# Nanobody substitutions against an IS110 family transposase

Target, an IS110 family transposase from Xanthomonadaceae (possibly a single domain): MTAAGIDIGKAALDVVIDGAAGVARFANTPVGIGKLIGRLKGVADARVVVEATGGHEEALLDACCDAGIWIARVNPRQARDFARATGELAKTDRIDAHVLCLLSRLLAGRLRRYRAPVPWQRELRGWLRRRDQVVTTLQAQKQQMAMAPAVIGKLMARARLCAASARMNC

Starting nanobody (VHH): QLQLVESGGGLVQAGGSLRLSCTASGSDYAMGWFRQGPGKEREFVASIGWDDGITYYVDSVKGRFTISRDNAKNTLYLQMNSLKSEDTAVYYCAAVELTPDSYRFHWGKGTRVTVSS

Predicted structure:
């Protein structure tokens, strides 16, 4: 059994694997994930822990599941509470992968293994994410439209004030 | 609340053996050993899984140290064989409590191990 922790960002995967030196970085892309899966298959029965990152983790989770690699996802509050509870870790930009690896060493037996959704469920997940993006865009456009009349009103008020000052023949 | 009491530290010659014990005042904890050498940060040494009994070791102690647990006595052990001067450290027992919403990590006071050449 080999513990591993992966700190998942939008563009990068920072990986700590028991028995390997330091933190390894891979691109959060199909090619980078493929390289990471190859690395994980090279170690004895990996136990991988990741934190939920608002969907950036889903490609790796699905790929690990499809490759037969044990992986578990913890929520961000649980990861933060564990990190605070350890108290002993030095602050670094790598601390999340190291903390997740330690979480694997101690608690993998209590974590639920990730099960990838079937293809139609993966497709639905993609559609729901698209819908949320559209709703956010529409709300931002409504806010901009509400502010645009106010901005125009302020410009018009300034123009009227300037005109009023000129008429007074100060 | 949870109390962790370590024992078994001491002075030992290089190549010797020592067994550390850690008694918890309760049950249902994942447990492990950490150590802090002179001028160093605390590092992971070994752990044993809650339900599966799966063990993990830092590479520097593999083949020399053995972690074990007696659930009836709520006691964690670390058997340290073939001790080296670089094993000199304060050894800390740790217990991890899983709550529905969080993790709680408990530390012992530590037991000093000194390996003389």
């Amino acid at each position: 059994m080999t513990a591993a922790g992966i700190d998942i960002g939008k563009a990068a995967l920072d990986v700590v694997i028991d028995g390997a030196a330091g933190v390894a970085r891979f691109a959060n892309t199909p090619v980078g994930i493929g390289k990471l899966i190859g690395r994980l298959k090279g170690v004895a029965d990996a136990r991988v822990v990741v934190e939920a990152t608002g969907g950036h983790e889903e490609a790796l989770l699905d790929a690990c599941c499809d490759a037969g690699i044990w992986i578990a996802r913890v929520n961000p509050r649980q990861a933060r509470d564990f990190a605070r509870a350890t108290g002993e870790l030095a602050k670094t930009d790598r601390i999340d992968a190291h903390v997740l690896c330690l979480l694997s060493r101690l608690l993998a037996g209590r974590l639920r293994r990730y099960r990838a959704p079937v293809p139609w469920q993966r497709e639905l997940r993609g559609w729901l994410r698209r819908r949320d993006q559209v709703v956010t865009t529409l709300q931002a456009q409504k806010q901009q439209m509400a502010m645009a009349p106010a901005v125009i009103g302020k410009l018009m008020a300034r123009a009227r004030l300037c005109a009023a000052s000129a008429r007074m023949n100060c | 609340q949870l109390q962790l009491v370590e024992s078994g530290g001491g002075l030992v010659q290089a190549g010797g053996s020592l067994r550390l014990s850690c008694t918890a005042s309760g049950s249902d904890y994942a447990m492990g050993w950490f150590r802090q050498g002179p001028g160093k940060e605390r590092e992971f040494v070994a752990s044993i899984g809650w339900d599966d009994g799966i063990t993990y070791y830092v590479d520097s102690v593999k083949g020399r140290f053995t972690i074990s647990r007696d659930n009836a006595k709520n006691t964690l052990y670390l058997q340290m064989n073939s001790l080296k001067s670089e094993d000199t450290a304060v050894y800390y027992c740790a217990a991890v409590e899983l709550t529905p919403d969080s993790y709680r990590f408990h530390w012992g006071k530590g037991t000093r191990v000194t390996v003389s050449s």

Numbering is sequential along each chain and follows no antibody scheme. All structures here are computed, so every effect on binding is a prediction rather than a measurement.

The site is mostly helical. Target F82, A85, L102, L103, L106 and L107 form a hydrophobic patch, bordered by polar Q78, D81, R105 and R110. The binder covers it with framework F34 and F44 and CDR3 residues V96, Y103 and F105. Binder I54 and Y56 meet the target's N-terminus, and binder D51 forms a salt bridge with target R110.

The starting nanobody is the first reference. Each design is made from the current reference and compared with it.

## Design 1: S47→D

With S47→D, at the edge of CDR2, predicted affinity decreases sharply. The serine hydrogen-bonds to the backbone of target R105, whereas the variant cannot be placed reliably. Aspartate lacks the hydroxyl donor and probably brings a poorly solvated charge near the hydrophobic patch.

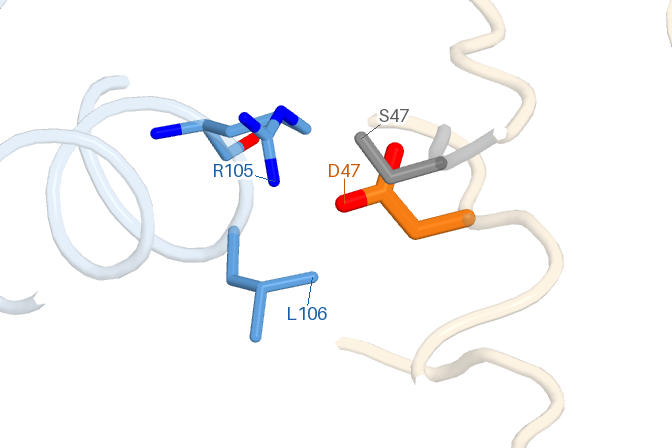
S47→D beside target R105 and L106, with the old side chain gray, the new one orange and target residues blue. Only one of the repeated predictions is pictured each time, with dashes for its possible hydrogen bonds; a bond that most other predictions lack is treated as absent in the text.

## Design 2: M31→E, I54→T, P100→G

Combining M31→E, I54→T and P100→G gives a large decrease in predicted affinity. In the reference, binder M31 grazes target L106, binder I54 rests on target M1, and binder P100 has no consistent partner. No dependable complex emerges. Added charge, lost hydrophobic surface and a looser CDR3 could each contribute.

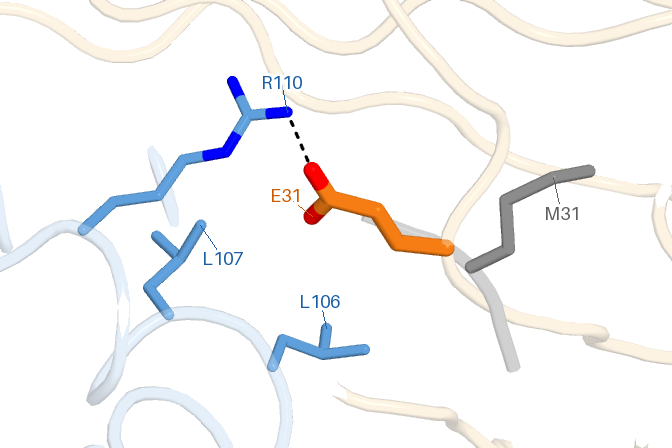
M31→E near target L106, L107 and R110.

## Design 3: D52→N, Y103→H

Predicted affinity decreases steeply with D52→N in CDR2 and Y103→H in CDR3. The aspartate only brushes target G109, while the tyrosine lies against target Q78, F82, L103 and L107. The more polar histidine may suit that patch poorly, but the new binding geometry is uncertain and neither substitution is isolated.

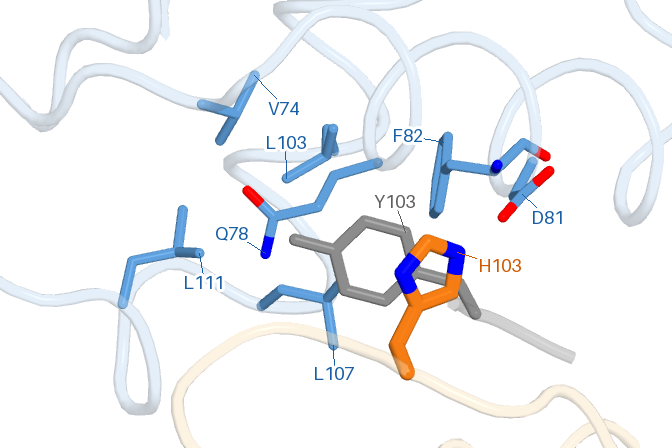
Y103→H among target Q78, F82, L103 and L107.

## Design 4: S47→V, Y103→S

S47→V together with Y103→S decreases predicted affinity. The model again finds no trustworthy placement. Valine cannot make serine's side-chain hydrogen bond to target R105, and a small polar residue at binder position 103 probably leaves the patch underfilled.

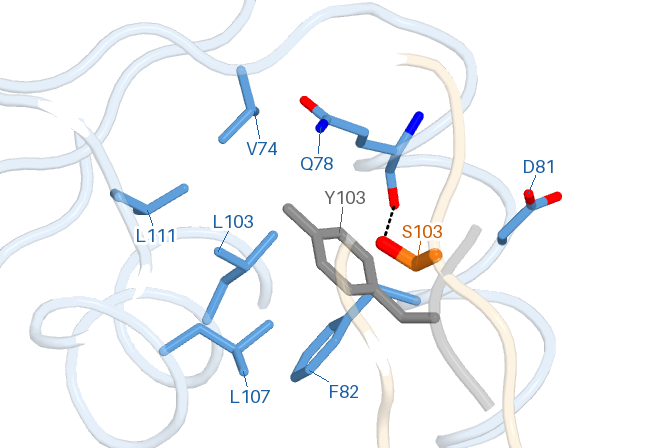
Y103→S facing target Q78, F82, L103 and L107.

## Design 5: D28→G, L98→M

With D28→G in CDR1 and L98→M in CDR3, predicted affinity increases strongly. The aspartate has no stable contact, whereas the glycine backbone hydrogen-bonds to target R110. The leucine only skims that arginine, while the longer, flexible methionine lies against both it and target L107. The backbone of binder P100 also gains a hydrogen bond to target Q78.

Both loops appear to sit closer, though the credit cannot be divided. This design becomes the reference.

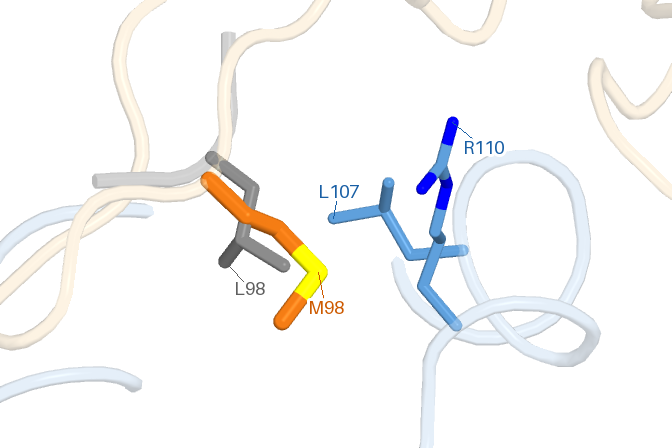
L98→M beside target L107 and R110.

## Design 6: F105→Q

F105→Q, late in CDR3, greatly decreases predicted affinity. The phenylalanine covers target F82, A85, T86 and L106, and the glutamine variant has no reliable bound model. A polar amide is probably a poor match for this largely nonpolar surface.

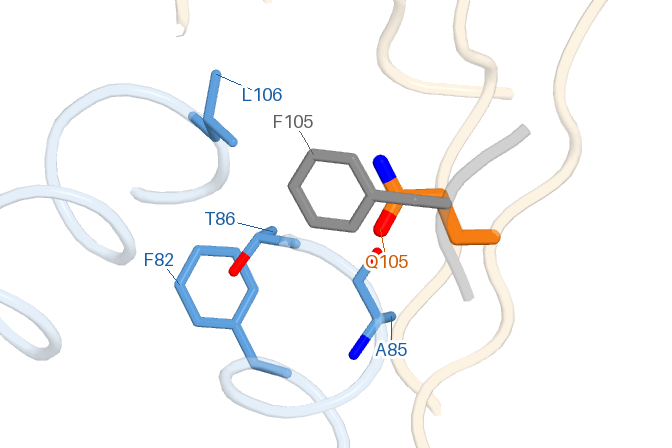
F105→Q with target F82, A85, T86 and L106.

## Design 7: Y103→I

A large increase in predicted affinity follows Y103→I. Isoleucine keeps the contacts with target Q78, F82 and L107, drops target L103, and adds a backbone hydrogen bond to target D81. Elsewhere, binder D52 gains a salt bridge with target R47, and binder F34 shifts from target L102 to T86. Target L106 gains binder F44 as a partner and loses binder V96.

A compact hydrophobic side chain may let the interface settle while preserving nonpolar contact that histidine and serine would weaken. This is the new reference.

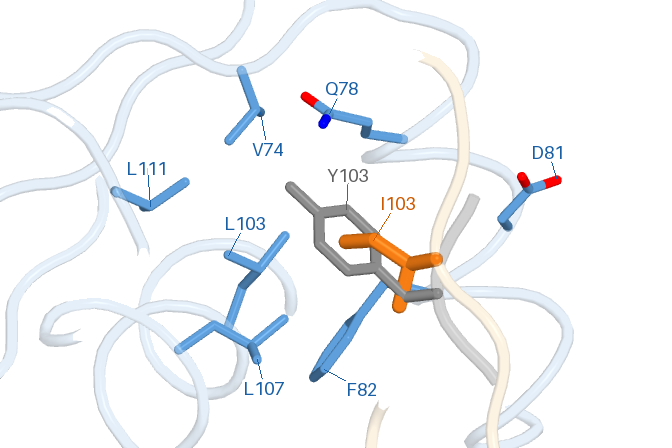
Y103→I among target Q78, D81, F82, L103 and L107.

## Design 8: A30→P, P100→G

A30→P in CDR1 and P100→G in CDR3 leave predicted affinity about level. The new proline rests on target R110, which alanine only brushes. The glycine loses the backbone hydrogen bonds that binder P100 makes to target N75 and Q78, although binder D101 picks up one to target N75. Gains and losses may cancel, and the reference stays.

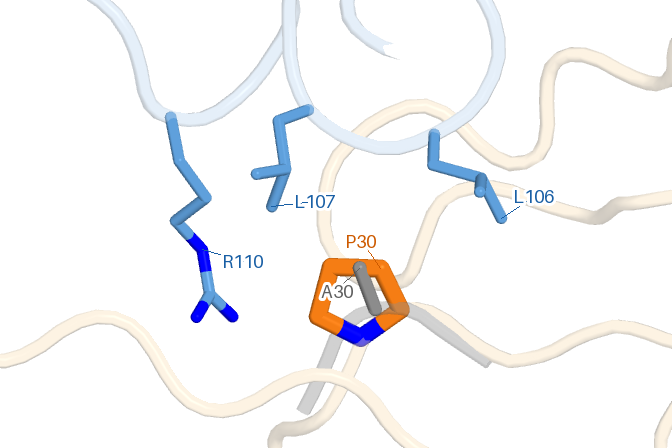
A30→P near target L106, L107 and R110.

## Design 9: P100→G, S102→D

Predicted affinity decreases when P100→G is paired with S102→D. The serine lightly touches target Q78 and D81, while aspartate forms a salt bridge with target R77. However, binder positions 99 and 100 lose their backbone hydrogen bonds to the target, and the new charge pair apparently does not compensate.

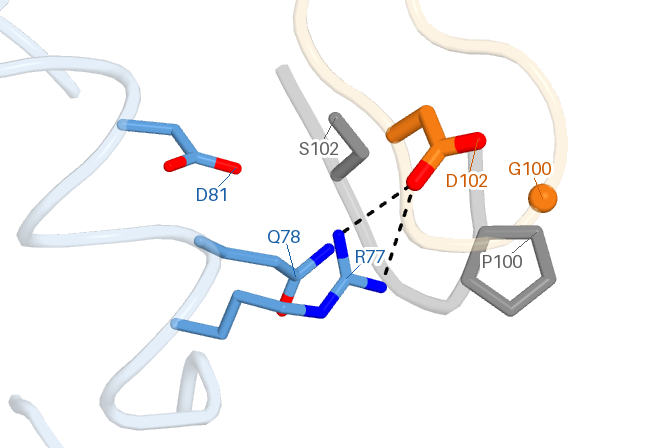
P100→G and S102→D beside target R77, Q78 and D81.

## Design 10: P100→G

On its own, P100→G decreases predicted affinity. The bonds from this position to target N75 and Q78 disappear again, as does the bond from binder T99 to target Q78. Because these involve the binder's backbone, glycine's flexibility plausibly disturbs the loop shape that presents them. The comparison suggests that A30→P offsets this cost in design 8.

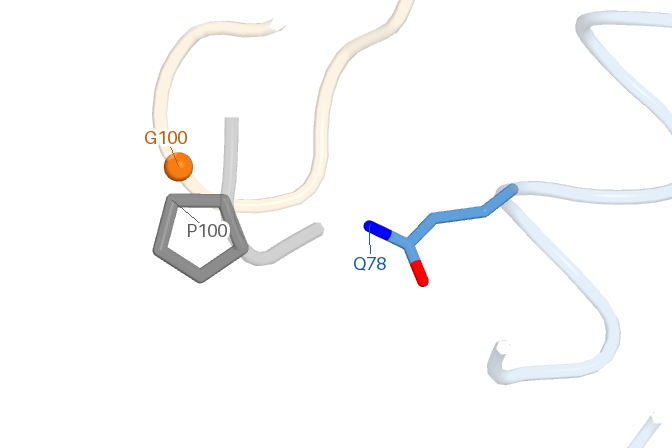
P100→G next to target Q78.

## Design 11: A30→P, R104→K, F105→V

Together, A30→P, R104→K and F105→V increase predicted affinity. The proline again settles against target R110, and neither side chain at binder position 104 has a lasting contact. Valine retains target F82 and A85 but gives up T86 and L106; unlike glutamine, it keeps the position nonpolar.

Binder F34, V96 and M98 gain packing against target L102, L106 and L107, respectively, while binder I103 loses its bond to target D81. No single substitution can be credited, and all three enter the reference.

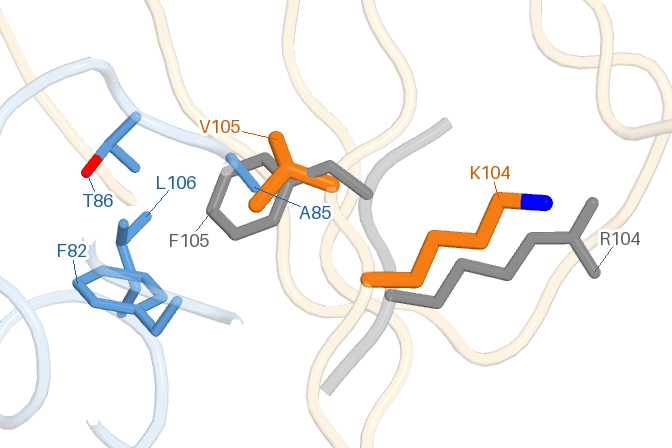
F105→V and R104→K with target F82, A85, T86 and L106.

## Design 12: I54→V, V96→I

Predicted affinity hardly moves with I54→V and V96→I. Binder position 54 keeps target M1 and adds R47, while binder position 96 stays on target L106 and L107. Contacts with target L103 and F82 are lost elsewhere in CDR3. These conservative exchanges seem tolerated but are not carried forward.

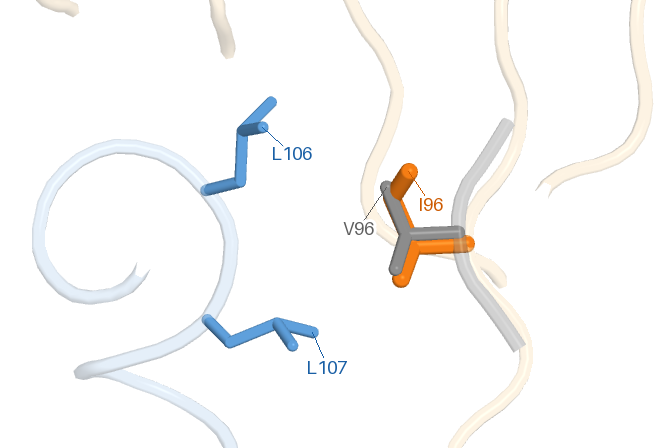
V96→I against target L106 and L107.

## Design 13: P100→L

P100→L makes little difference to predicted affinity. Leucine preserves the backbone bond to target Q78 but loses the one to N75, and binder D101 gains a salt bridge with target R77. Proline thus appears dispensable, perhaps because leucine also restrains the backbone more than glycine does. The reference keeps proline.

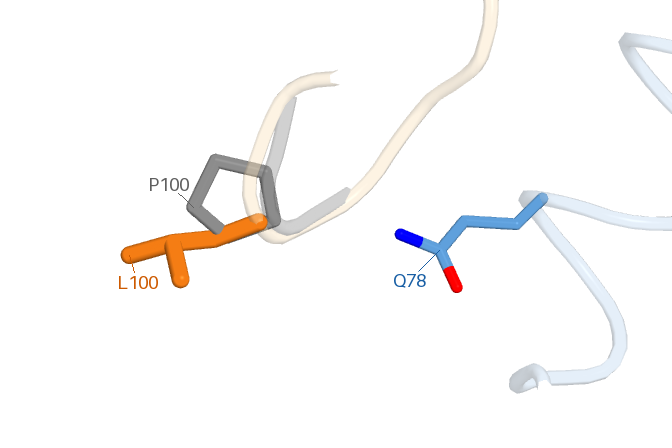
P100→L next to target Q78.

## Design 14: T99→S, D101→L

After T99→S and D101→L in CDR3, predicted affinity is essentially unchanged. Serine makes the same backbone bond to target Q78 as threonine. Leucine, like aspartate, only skims target N75, R77, Q78 and D81. Neither side chain seems to contribute much, and the reference stands.

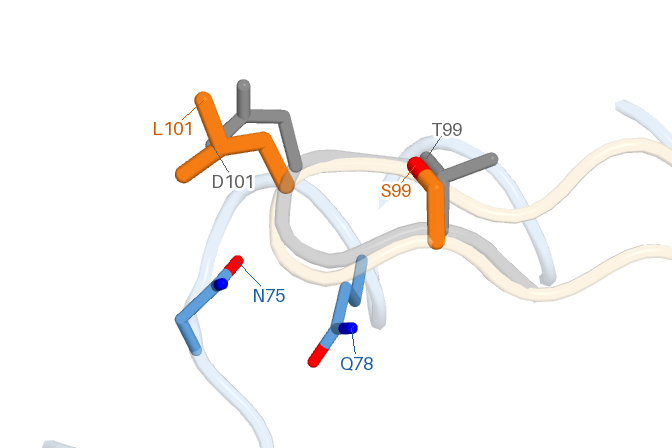
D101→L and T99→S near target N75 and Q78.

## Design 15: Y56→N, M98→V, S102→A

The combination Y56→N, M98→V and S102→A decreases predicted affinity sharply. The tyrosine, just past CDR2, spans target M1, T2, A3 and R105 and hydrogen-bonds to target R47. Asparagine holds only target R105, adding a bond to its backbone. Valine loses methionine's reach to target L111, and alanine loses serine's hydrogen bond to target D81. All three smaller side chains surrender contacts, so the cost may be shared.

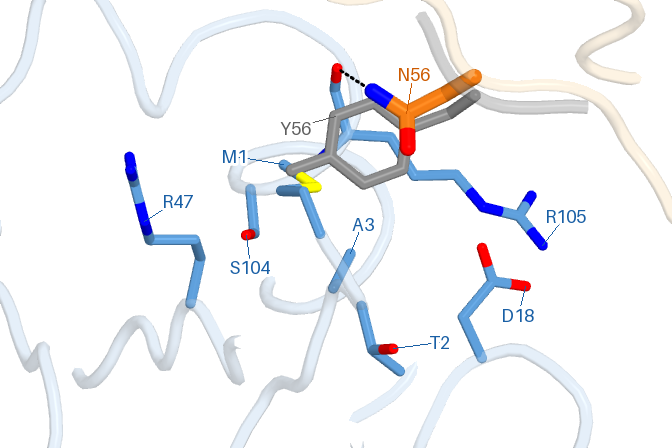
Y56→N with target M1, T2, A3, R47 and R105.

## Design 16: G28→D, S47→G

G28→D and S47→G produce a decrease in predicted affinity. The aspartate keeps the backbone bond to target R110 and adds a salt bridge, so that bond does not require glycine. Binder position 47 loses its hydrogen bond to target R105 and most of its contact with target L106. The missing serine is the likelier cause, though it is not tested alone.

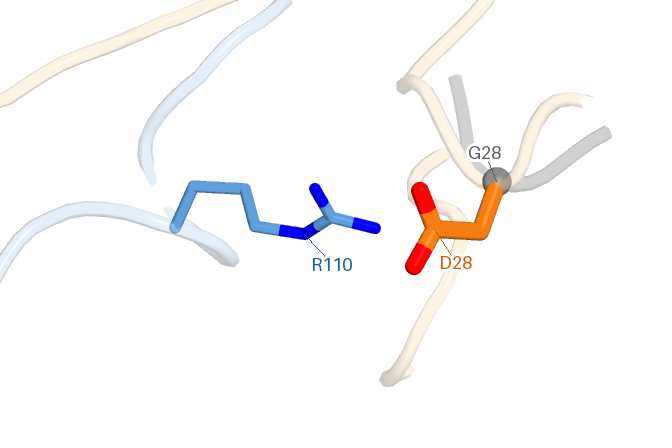
G28→D beside target R110.

## What the target wants

Design 11 is the best overall, with far higher predicted affinity than the start. It carries D28→G, A30→P, L98→M, Y103→I, R104→K and F105→V.

Final sequence: QLQLVESGGGLVQAGGSLRLSCTASGSGYPMGWFRQGPGKEREFVASIGWDDGITYYVDSVKGRFTISRDNAKNTLYLQMNSLKSEDTAVYYCAAVEMTPDSIKVHWGKGTRVTVSS

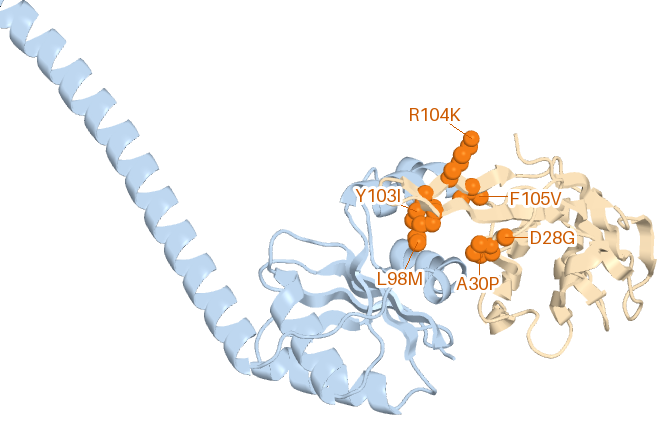
The final complex, with the target pale blue, the binder pale orange and side chains that differ from the start as orange spheres.

The predictions favor nonpolar side chains over the target's helical patch: phenylalanines at binder positions 34 and 44, valine or isoleucine at 96, methionine at 98, isoleucine at 103, and valine or phenylalanine at 105. Of the retained substitutions, only Y103→I shows a gain on its own.

Around this core, the favored models place binder G28, P30 and D51 against target R110, binder D52 against target R47, and the ring of binder Y56 across the target's N-terminus. Small hydroxyl side chains at binder positions 47 and 102 bond to target R105 and D81, respectively. The backbone at binder positions 99 and 100 holds target Q78 and tolerates some side-chain variation.

The predictions argue most directly against aspartate at binder position 47, glycine at 100 and glutamine at 105. Combined substitutions also caution against histidine or serine at 103 and against shortening 56 and 98 together. An extra salt bridge at the rim does not by itself ensure higher predicted affinity.